# Design review of a minibinder against a ChrR-like cupin

The target is a ChrR-like cupin domain-containing protein from Alphaproteobacteria.

Target sequence: MIGPRPLYAMPGVSHEYMAPELVNDLPEDPRAWVPRPGGGEFLPRLFDTLTGVIVNLNRYRKPGVLGRHLHGSPVYAYTIEGTWRYKEHDWVAKPGSFVFETPGEVHTLVVDEATMVGFFVWMGGYQIYDENDNIIGAQNVLSLIDVCDQHYRECGLGADYVRQFIR

Starting binder sequence: GFDRLADRVERHLDRLIDRVAALDRDGRSFRRRKRALAVRGLHALVMVQSRVANLSGNNSPAAKAFYARATRIQKSFVRRLDAI

Structure prediction before any mutation:
Amino acid sequence: MIGPRPLYAMPGVSHEYMAPELVNDLPEDPRAWVPRPGGGEFLPRLFDTLTGVIVNLNRYRKPGVLGRHLHGSPVYAYTIEGTWRYKEHDWVAKPGSFVFETPGEVHTLVVDEATMVGFFVWMGGYQIYDENDNIIGAQNVLSLIDVCDQHYRECGLGADYVRQFIR
Amino acid sequence: GFDRLADRVERHLDRLIDRVAALDRDGRSFRRRKRALAVRGLHALVMVQSRVANLSGNNSPAAKAFYARATRIQKSFVRRLDAI
């Protein structure tokens, strides 16, 4: 079925092939935050399955570490609250800091003091390392959907809760 | 398992090494262009690893064999880049 083209649609592209836009508020339910290894909490904002883009908040309510990993694509970060750093670098991000993470470098995110909240946009996935720098896994838009879905099922929000973030 | 995927990404990285080796080492943009090609290779490795994770999970025997091979491919790629 082909209806009238929206004003913002590109000529010659049917609007039926466009992903729906996403406008959402922060969830009120604290169970929406997904615990992650290393003491952090992950809140999805967007899982764009067409492009592989992920948008999320990371929160640390206690000191913690996001283990050693490598992104092959850009990461953009904006600090809402608190401070964080990469073990591999000399800078410290603070509220209002914008960080562009260069693709191809290895990062270990460190939060020294509670509370930290950061807004992250990334894409393409990342490599997961063991303590000897062997690659042992990858994380991407689809695998993080599965992680979040498992959490939402287990905590009682239900099997469909993650869908609100998927495009 | 994933031998065909590993072969394909390894050949892609080999071609990127050839492109770096063809750069003018005395040129003003050599380091920047070498870095861009290196990042392209690492990106390709991450994308193939992501596909393996999506198809089989990270813990299947096939995925573990692939990641062991990917580790070797990446180490070789970086070592060859460093030699240029």
């Amino acid at each position: 079925m082909i209806g009238p083209r929206p004003l913002y649609a590109m000529p010659g592209v049917s609007h039926e092939y466009m992903a729906p836009e996403l406008v959402n508020d922060l969830p009120e339910d604290p169970r929406a935050w997904v615990p992650r290894p290393g003491g952090g909490e992950f809140l999805p904002r967007l899982f764009d399955t067409l492009t592989g883009v992920i948008v999320n908040l990371n929160r640390y309510r206690k000191p913690g570490v996001l283990g050693r990993h490598l992104h092959g694509s850009p990461v953009y970060a904006y600090t809402i609250e608190g401070t964080w750093r990469y073990k591999e670098h000399d800078w410290v991000a603070k509220p209002g800091s914008f960080v562009f993470e260069t693709p191809g470098e290895v990062h270990t995110l460190v939060v020294d003091e509670a509370t930290m909240v950061g807004f992250f946009v990334w894409m393409g996935g990342y490599q997961i390392y063991d303590e000897n720098d062997n690659i042992i896994g990858a994380q991407n838009v689809l695998s993080l959907i599965d992680v979040c879905d498992q959490h939402y099922r287990e905590c009682g929000l239900g099997a469909d809760y993650v869908r609100q973030f998927i495009r | 398992g994933f031998d065909r995927l590993a072969d394909r990404v390894e050949r892609h990285l080999d071609r990127l090494i050839d492109r770096v080796a063809a750069l003018d080492r005395d040129g003003r943009s050599f380091r920047r262009r070498k870095r861009a090609l290196a990042v392209r290779g690492l990106h390709a490795l991450v994308m193939v690893q992501s596909r393996v994770a999506n198809l089989s999970g990270n813990n299947s025997p096939a995925a573990k064999a692939f990641y062991a091979r990917a580790t070797r491919i990446q180490k070789s790629f970086v070592r060859r880049l460093d030699a240029i």

All structures and binding effects described here are computed, and none is measured.

## Round 1: A53->Q

A53, on the binder's second helix, rests against A138 in a target strand. The A53->Q variant's predicted affinity sinks below that of the starting design, which remains the incumbent. The variant cannot be placed reliably on the target, but a plausible reading is that glutamine is too long and polar for a spot that suits a methyl group.

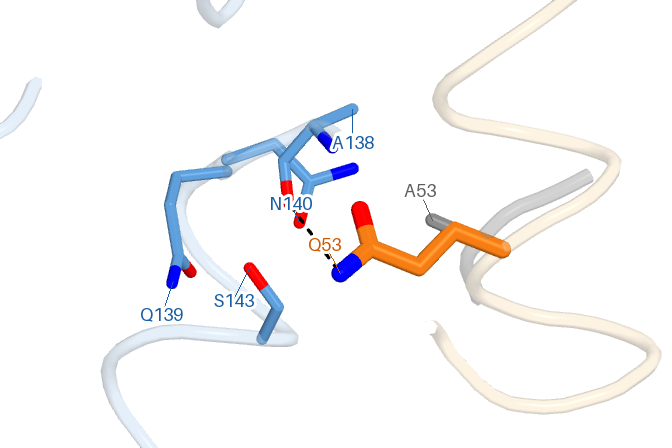
A53->Q near target A138, Q139, N140 and S143, with the old side chain in gray, the new one in orange and target residues in blue. Dashes in these pictures mark polar contacts in a single prediction; the discussion ignores those that don't recur across predictions.

## Round 2: Q49->E and Y67->T

Binder Q49, on helix 2, lies against target Q127 and I135, while Y67, on helix 3, covers target I135, I136 and G137. In the presence of both replacements, modelled binding appears greatly diminished, and the incumbent stays. No dependable bound structure emerges. Threonine probably cannot cover the surface the ring does, and glutamate may bring a charge too near the nonpolar I135, though the two effects cannot be separated.

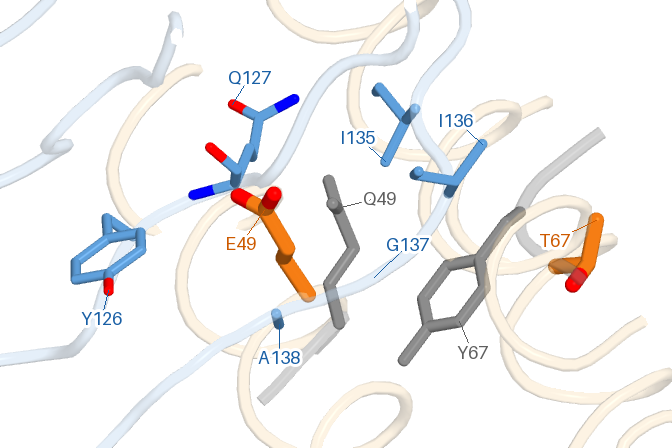
Q49->E and Y67->T, overlaid on the earlier design's pose, with target Y126, Q127 and I135 through A138.

## Round 3: A53->G and K75->W

Binder A53 contacts target A138, and K75, on helix 3, only grazes target loop residue N134. The predicted binding outcome for the pair, compared with the incumbent, is a loss, so neither is kept. The variant's contacts are uncertain. Glycine removes the methyl group and tends to loosen a helix, while tryptophan puts a bulky ring beside a polar loop; either could be responsible.

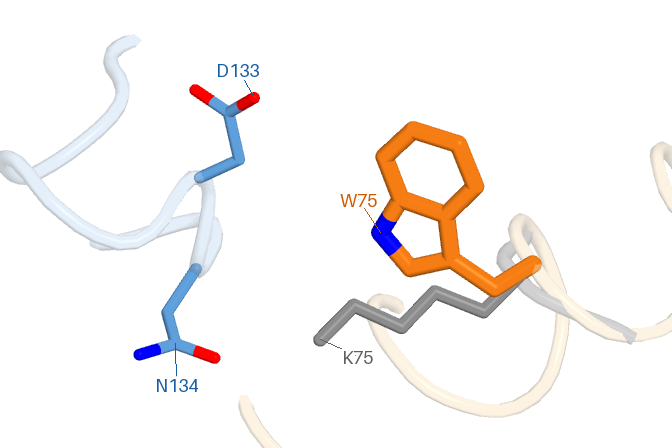
K75->W beside target D133 and N134.

## Round 4: H43->R and Y67->F

Binder H43, on helix 2, sits against target G72 and hydrogen-bonds to its backbone and to target S73. Binder Y67 lies across target I135, I136 and G137. Adding these replacements is expected to make binding much tighter, and the variant becomes the incumbent.

R43 still meets G72 but lacks the histidine's hydrogen bonds, and F67 covers the same residues as the tyrosine. The contacts alone therefore do not explain the gain. Perhaps this largely nonpolar patch prefers a ring with no hydroxyl to strip of water, but the round cannot credit either replacement individually.

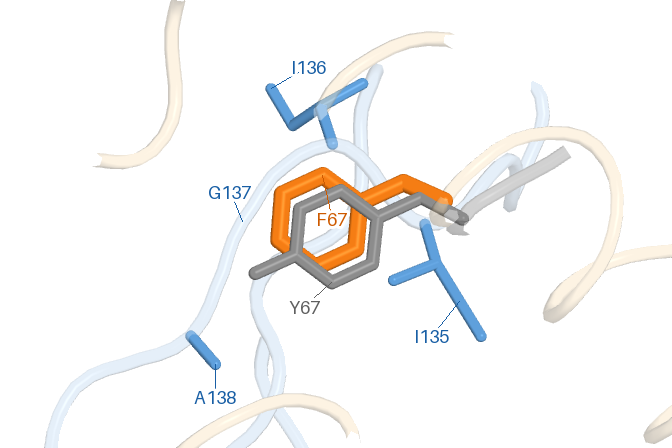
Y67->F with target I135, I136, G137 and A138.

## Round 5: A53->Q

In the binder that now carries R43 and F67, A53 still rests on target A138. In terms of predicted binding, A53->Q is a step backward from the incumbent and is dropped. Q53 keeps the contact with A138, but binder Q49, a helical turn away, stops packing against target Q127. The longer side chain may crowd its surroundings, which would also fit round 1.

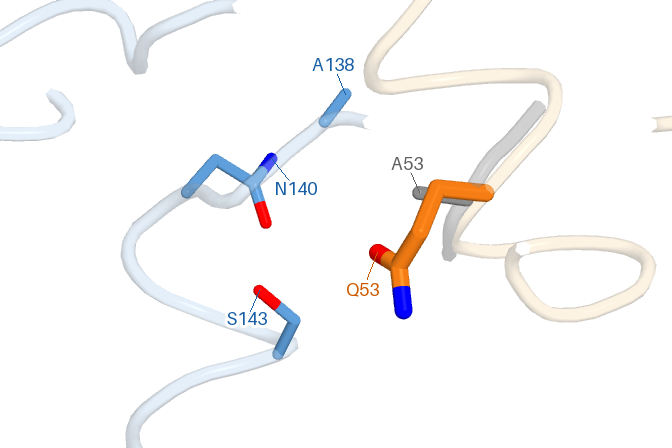
A53->Q with target A138, N140 and S143.

## Round 6: F67->V

Binder F67 spans target I135, I136 and G137, where a loop runs into a strand. The F67->V variant's computed affinity falls far below the incumbent's, so phenylalanine stays. The model offers no trustworthy placement for the variant. Since valine is also nonpolar, hydrophobicity alone seems insufficient: a broad ring can probably lie over the backbone exposed at G137, beyond the reach of valine or the threonine of round 2.

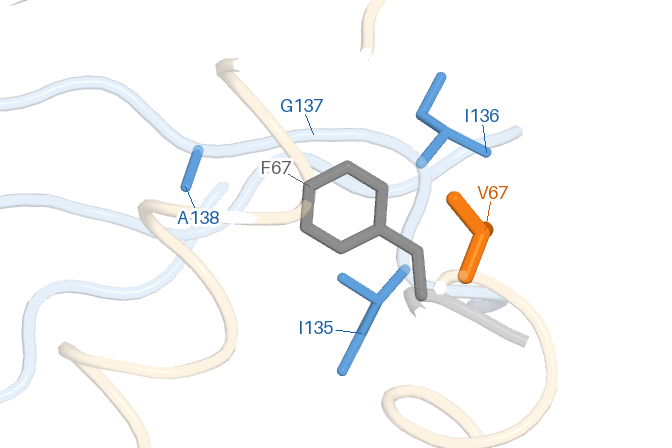
F67->V, superimposed on the earlier design's pose, with target I135 through A138.

## Round 7: V46->M and N54->I

On binder helix 2, V46 nestles against target G125, Y126 and Q127, while N54 hydrogen-bonds to target N140 and touches L142. With both replacements present, predicted binding appears sharply reduced, and the incumbent is unchanged. The bound arrangement is unresolved. Methionine may overfill the space that valine occupies, and isoleucine cannot offer the polar interactions of an amide.

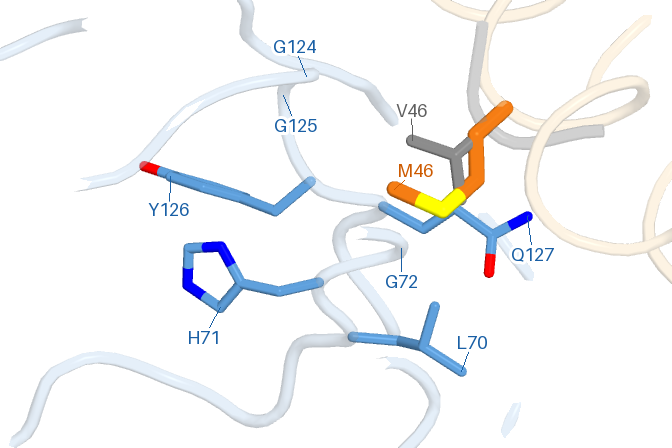
V46->M among target L70, H71, G72 and G124 through Q127.

## Round 8: Q49->M and N54->L

In the incumbent, Q49 hydrogen-bonds to target Q127 and lies against both it and I135. Binder N54 bonds to target N140 and contacts L142. Measured against the incumbent only in the model, the binding outcome is a large loss, and the pair is set aside.

M49 keeps the packing against Q127 and I135, L54 meets target L142 and S143, and binder T71 gains contact with target N134. Neither new side chain retains the old hydrogen bond, however. The extra nonpolar contact apparently fails to make up for lost polarity at one or both positions.

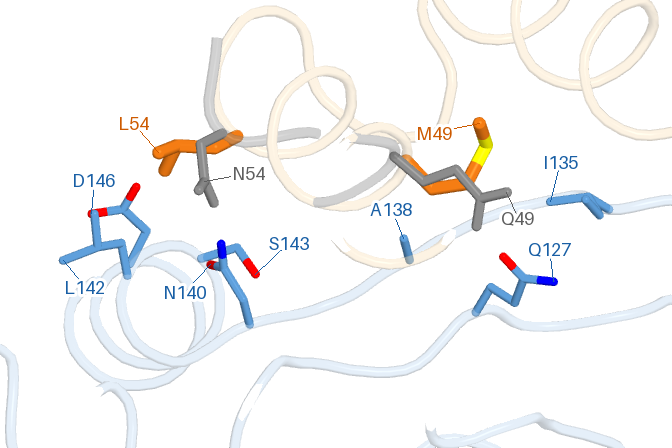
Q49->M and N54->L with target Q127, I135, N140, L142 and S143.

## Round 9: K75->M

Binder K75 sits at the rim of the interface, just brushing target D133 and N134. Adding K75->M is predicted to make binding much weaker, so lysine is retained. There is no reliable structure for the variant, and such slight contact does not account for so large an effect. Lysine may attract the acidic D133 without packing closely, a benefit that the tryptophan of round 3 would also remove.

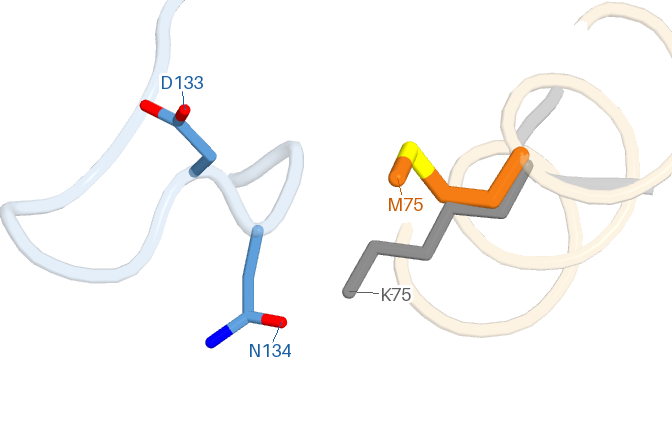
K75->M, overlaid on the earlier design's pose, beside target D133 and N134.

## Round 10: Q49->S

Binder Q49 forms a hydrogen bond with target Q127 and leans on Q127 and I135. In terms of computed binding, Q49->S is an improvement, and it joins R43 and F67 in the new incumbent.

S49 keeps the bond and the packing with Q127 but gives up I135, while binder T71 gains contact with target N134. A shorter polar side chain may let the helices settle more comfortably without sacrificing the hydrogen bond. The T71 contact is unlikely to be the whole explanation, since it also appears in round 8.

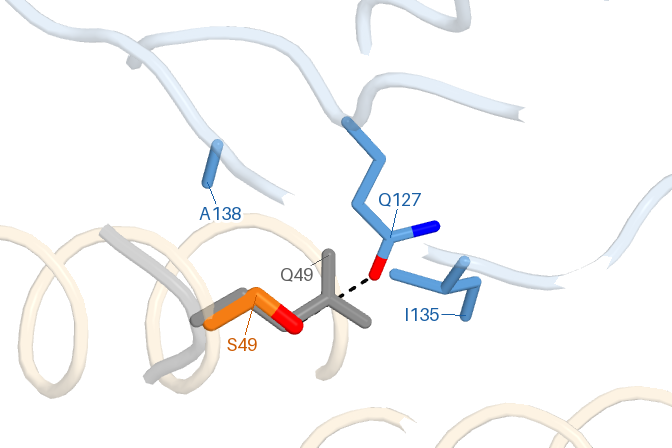
Q49->S with target Q127, I135 and A138.

## Round 11: N54->D and T71->M

In this incumbent, N54 touches target L142 and no longer shows a bond to N140. Binder T71, on helix 3, rests on target N134 and hydrogen-bonds to the backbone of I135. The double variant's predicted affinity drops far below the incumbent's, and neither replacement is carried forward.

Its position on the target is uncertain. Methionine lacks the hydroxyl that threonine can offer a backbone, and aspartate brings a charge next to the nonpolar L142, so either change could be costly.

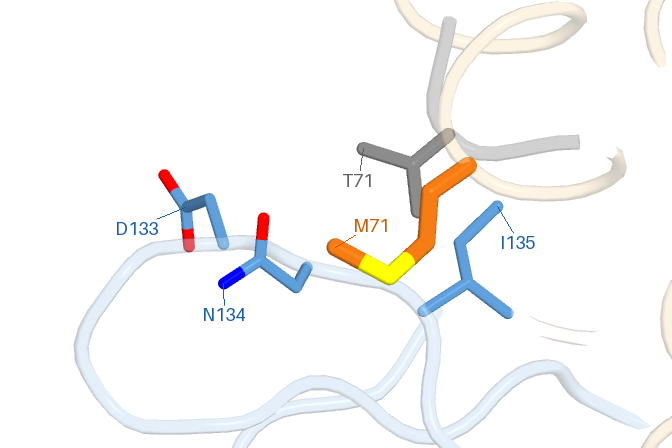
T71->M, superimposed on the earlier design's pose, with target D133, N134 and I135.

## Round 12: S49->N and T71->A

Binder S49 hydrogen-bonds to target Q127, while binder T71 contacts target N134 and bonds to the I135 backbone. In the presence of these replacements, modelled binding appears severely diminished, and the incumbent stands. No new contacts can be assigned with confidence. Alanine, like methionine in round 11, removes the hydroxyl at position 71, which suggests a shared cause, although asparagine may also fit position 49 less well than serine.

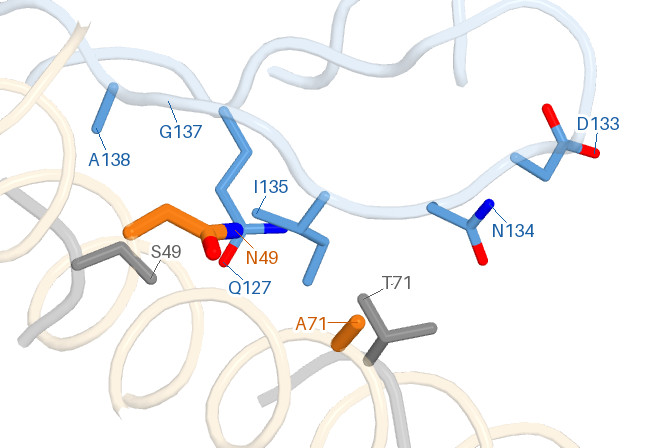
S49->N and T71->A, overlaid on the earlier design's pose, with target Q127, N134, I135 and A138.

## Round 13: L42->A and R43->H

On binder helix 2, L42 skims target L70 and G104, and R43 rests against target G72. The predicted binding outcome, with the incumbent as the point of comparison, is a wash, so L42 and R43 stay.

A42 lightly touches target L70, G72 and G104, H43 lies against G72, and binder V46 picks up L70. This region seems tolerant. Restoring histidine at little apparent cost points toward F67 as the source of the gain in round 4, though the accompanying L42->A prevents a clean attribution.

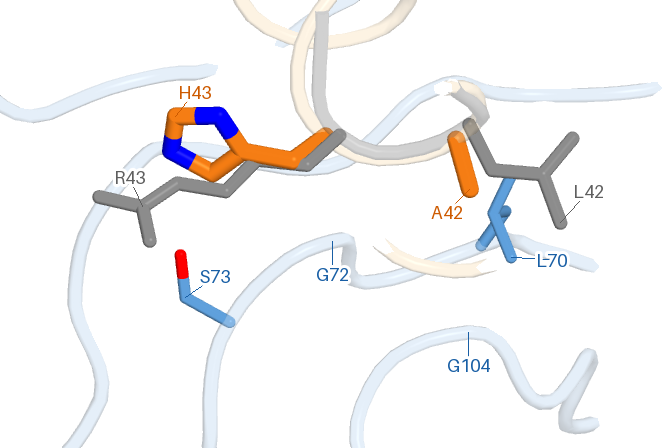
L42->A and R43->H near target L70, G72, S73 and G104.

## Round 14: V46->N and A70->V

Binder V46 sits against target Y126 and Q127, and A70, on helix 3, makes only glancing contact with target I135. Adding the pair is expected to make binding far weaker, and both are discarded.

N46 keeps the packing, hydrogen-bonds to the backbone of target G125, and bonds through its own backbone to Q127. V70 still hardly reaches I135, and binder S49 loses its bond to Q127. The new hydrogen bonds may not repay the cost of burying an amide and disturbing S49, although valine's lower helix propensity at position 70 could also contribute.

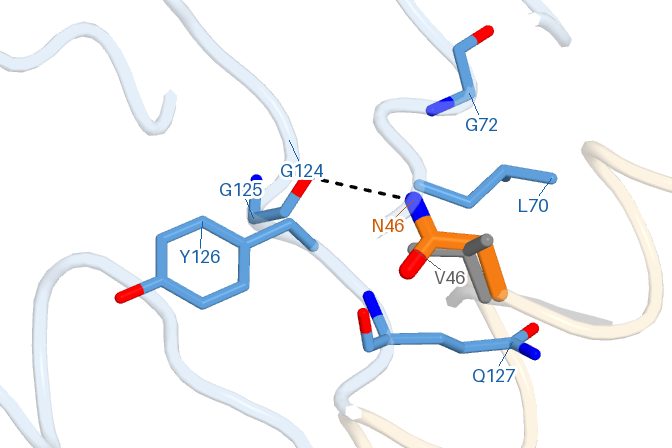
V46->N among target L70, G72 and G124 through Q127.

## Round 15: L45->G and K75->M

Binder L45, on helix 2, grazes target Q127 and I135, while K75 brushes the target loop at N132, D133 and N134. In terms of predicted binding, the pair is a long step backward, and the incumbent holds. The variant has no well-defined bound position. K75->M is damaging alone in round 9 and may be enough to explain this result; glycine could additionally destabilize the helix.

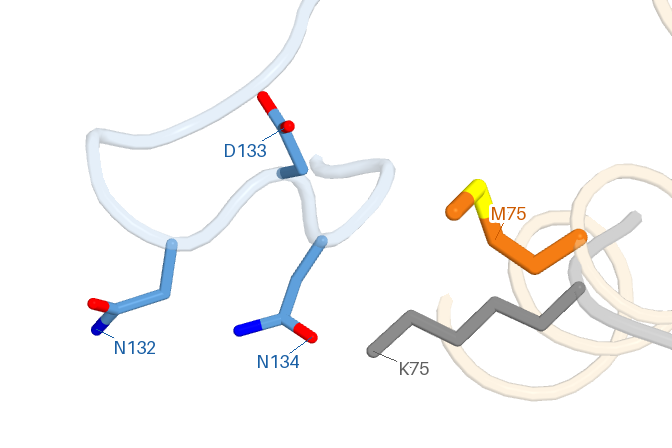
K75->M, superimposed on the earlier design's pose, beside target N132, D133 and N134.

## The design with H43->R, Q49->S and Y67->F

The best design overall is the incumbent from round 10. It is predicted to bind far better than the starting design, and its interface is modelled with confidence.

Final binder sequence: GFDRLADRVERHLDRLIDRVAALDRDGRSFRRRKRALAVRGLRALVMVSSRVANLSGNNSPAAKAFFARATRIQKSFVRRLDAI

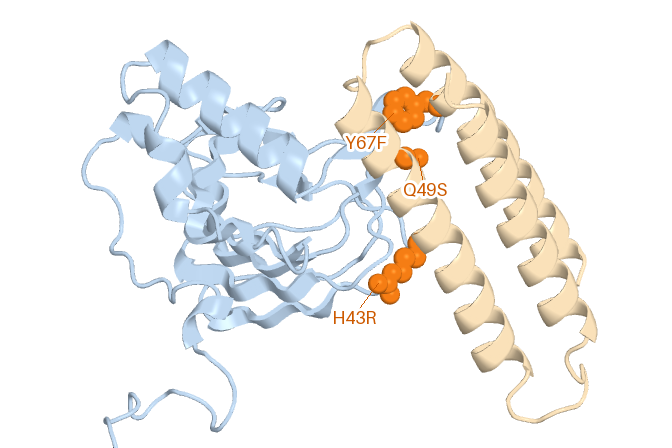
The whole final complex, with the target in pale blue, the binder in pale orange and the side chains from H43->R, Q49->S and Y67->F as orange spheres.

## What this target wants from a binder

On binder helix 3, the predictions favor an aromatic ring at position 67, with phenylalanine the best supported, over target I135, I136 and G137. They also favor lysine at 75 near target D133, despite its slight contact. Threonine at 71, bonded to the target's I135 backbone, looks worth keeping, although it is only ever replaced alongside another residue.

On helix 2, they favor a small hydrogen-bonding serine at 49 facing target Q127, and alanine at 53 against target A138. Paired replacements suggest, less firmly, a compact nonpolar residue at 46 and a neutral amide at 54, while positions 42 and 43 appear more forgiving.

The rest of the modelled interface is untested. Binder V39 meets target P103, binder S50 meets target N140, binder N58 lies on target G137 and bonds to the A138 backbone, and binder Q74 bonds to target Q127 and Y129.

The predictions argue most directly against a short branched side chain at 67, glutamine's bulk at 53 and loss of the charge at 75. They also discourage trading the existing polar interactions for more nonpolar packing, or adding hydrogen bonds at the expense of the one between binder S49 and target Q127.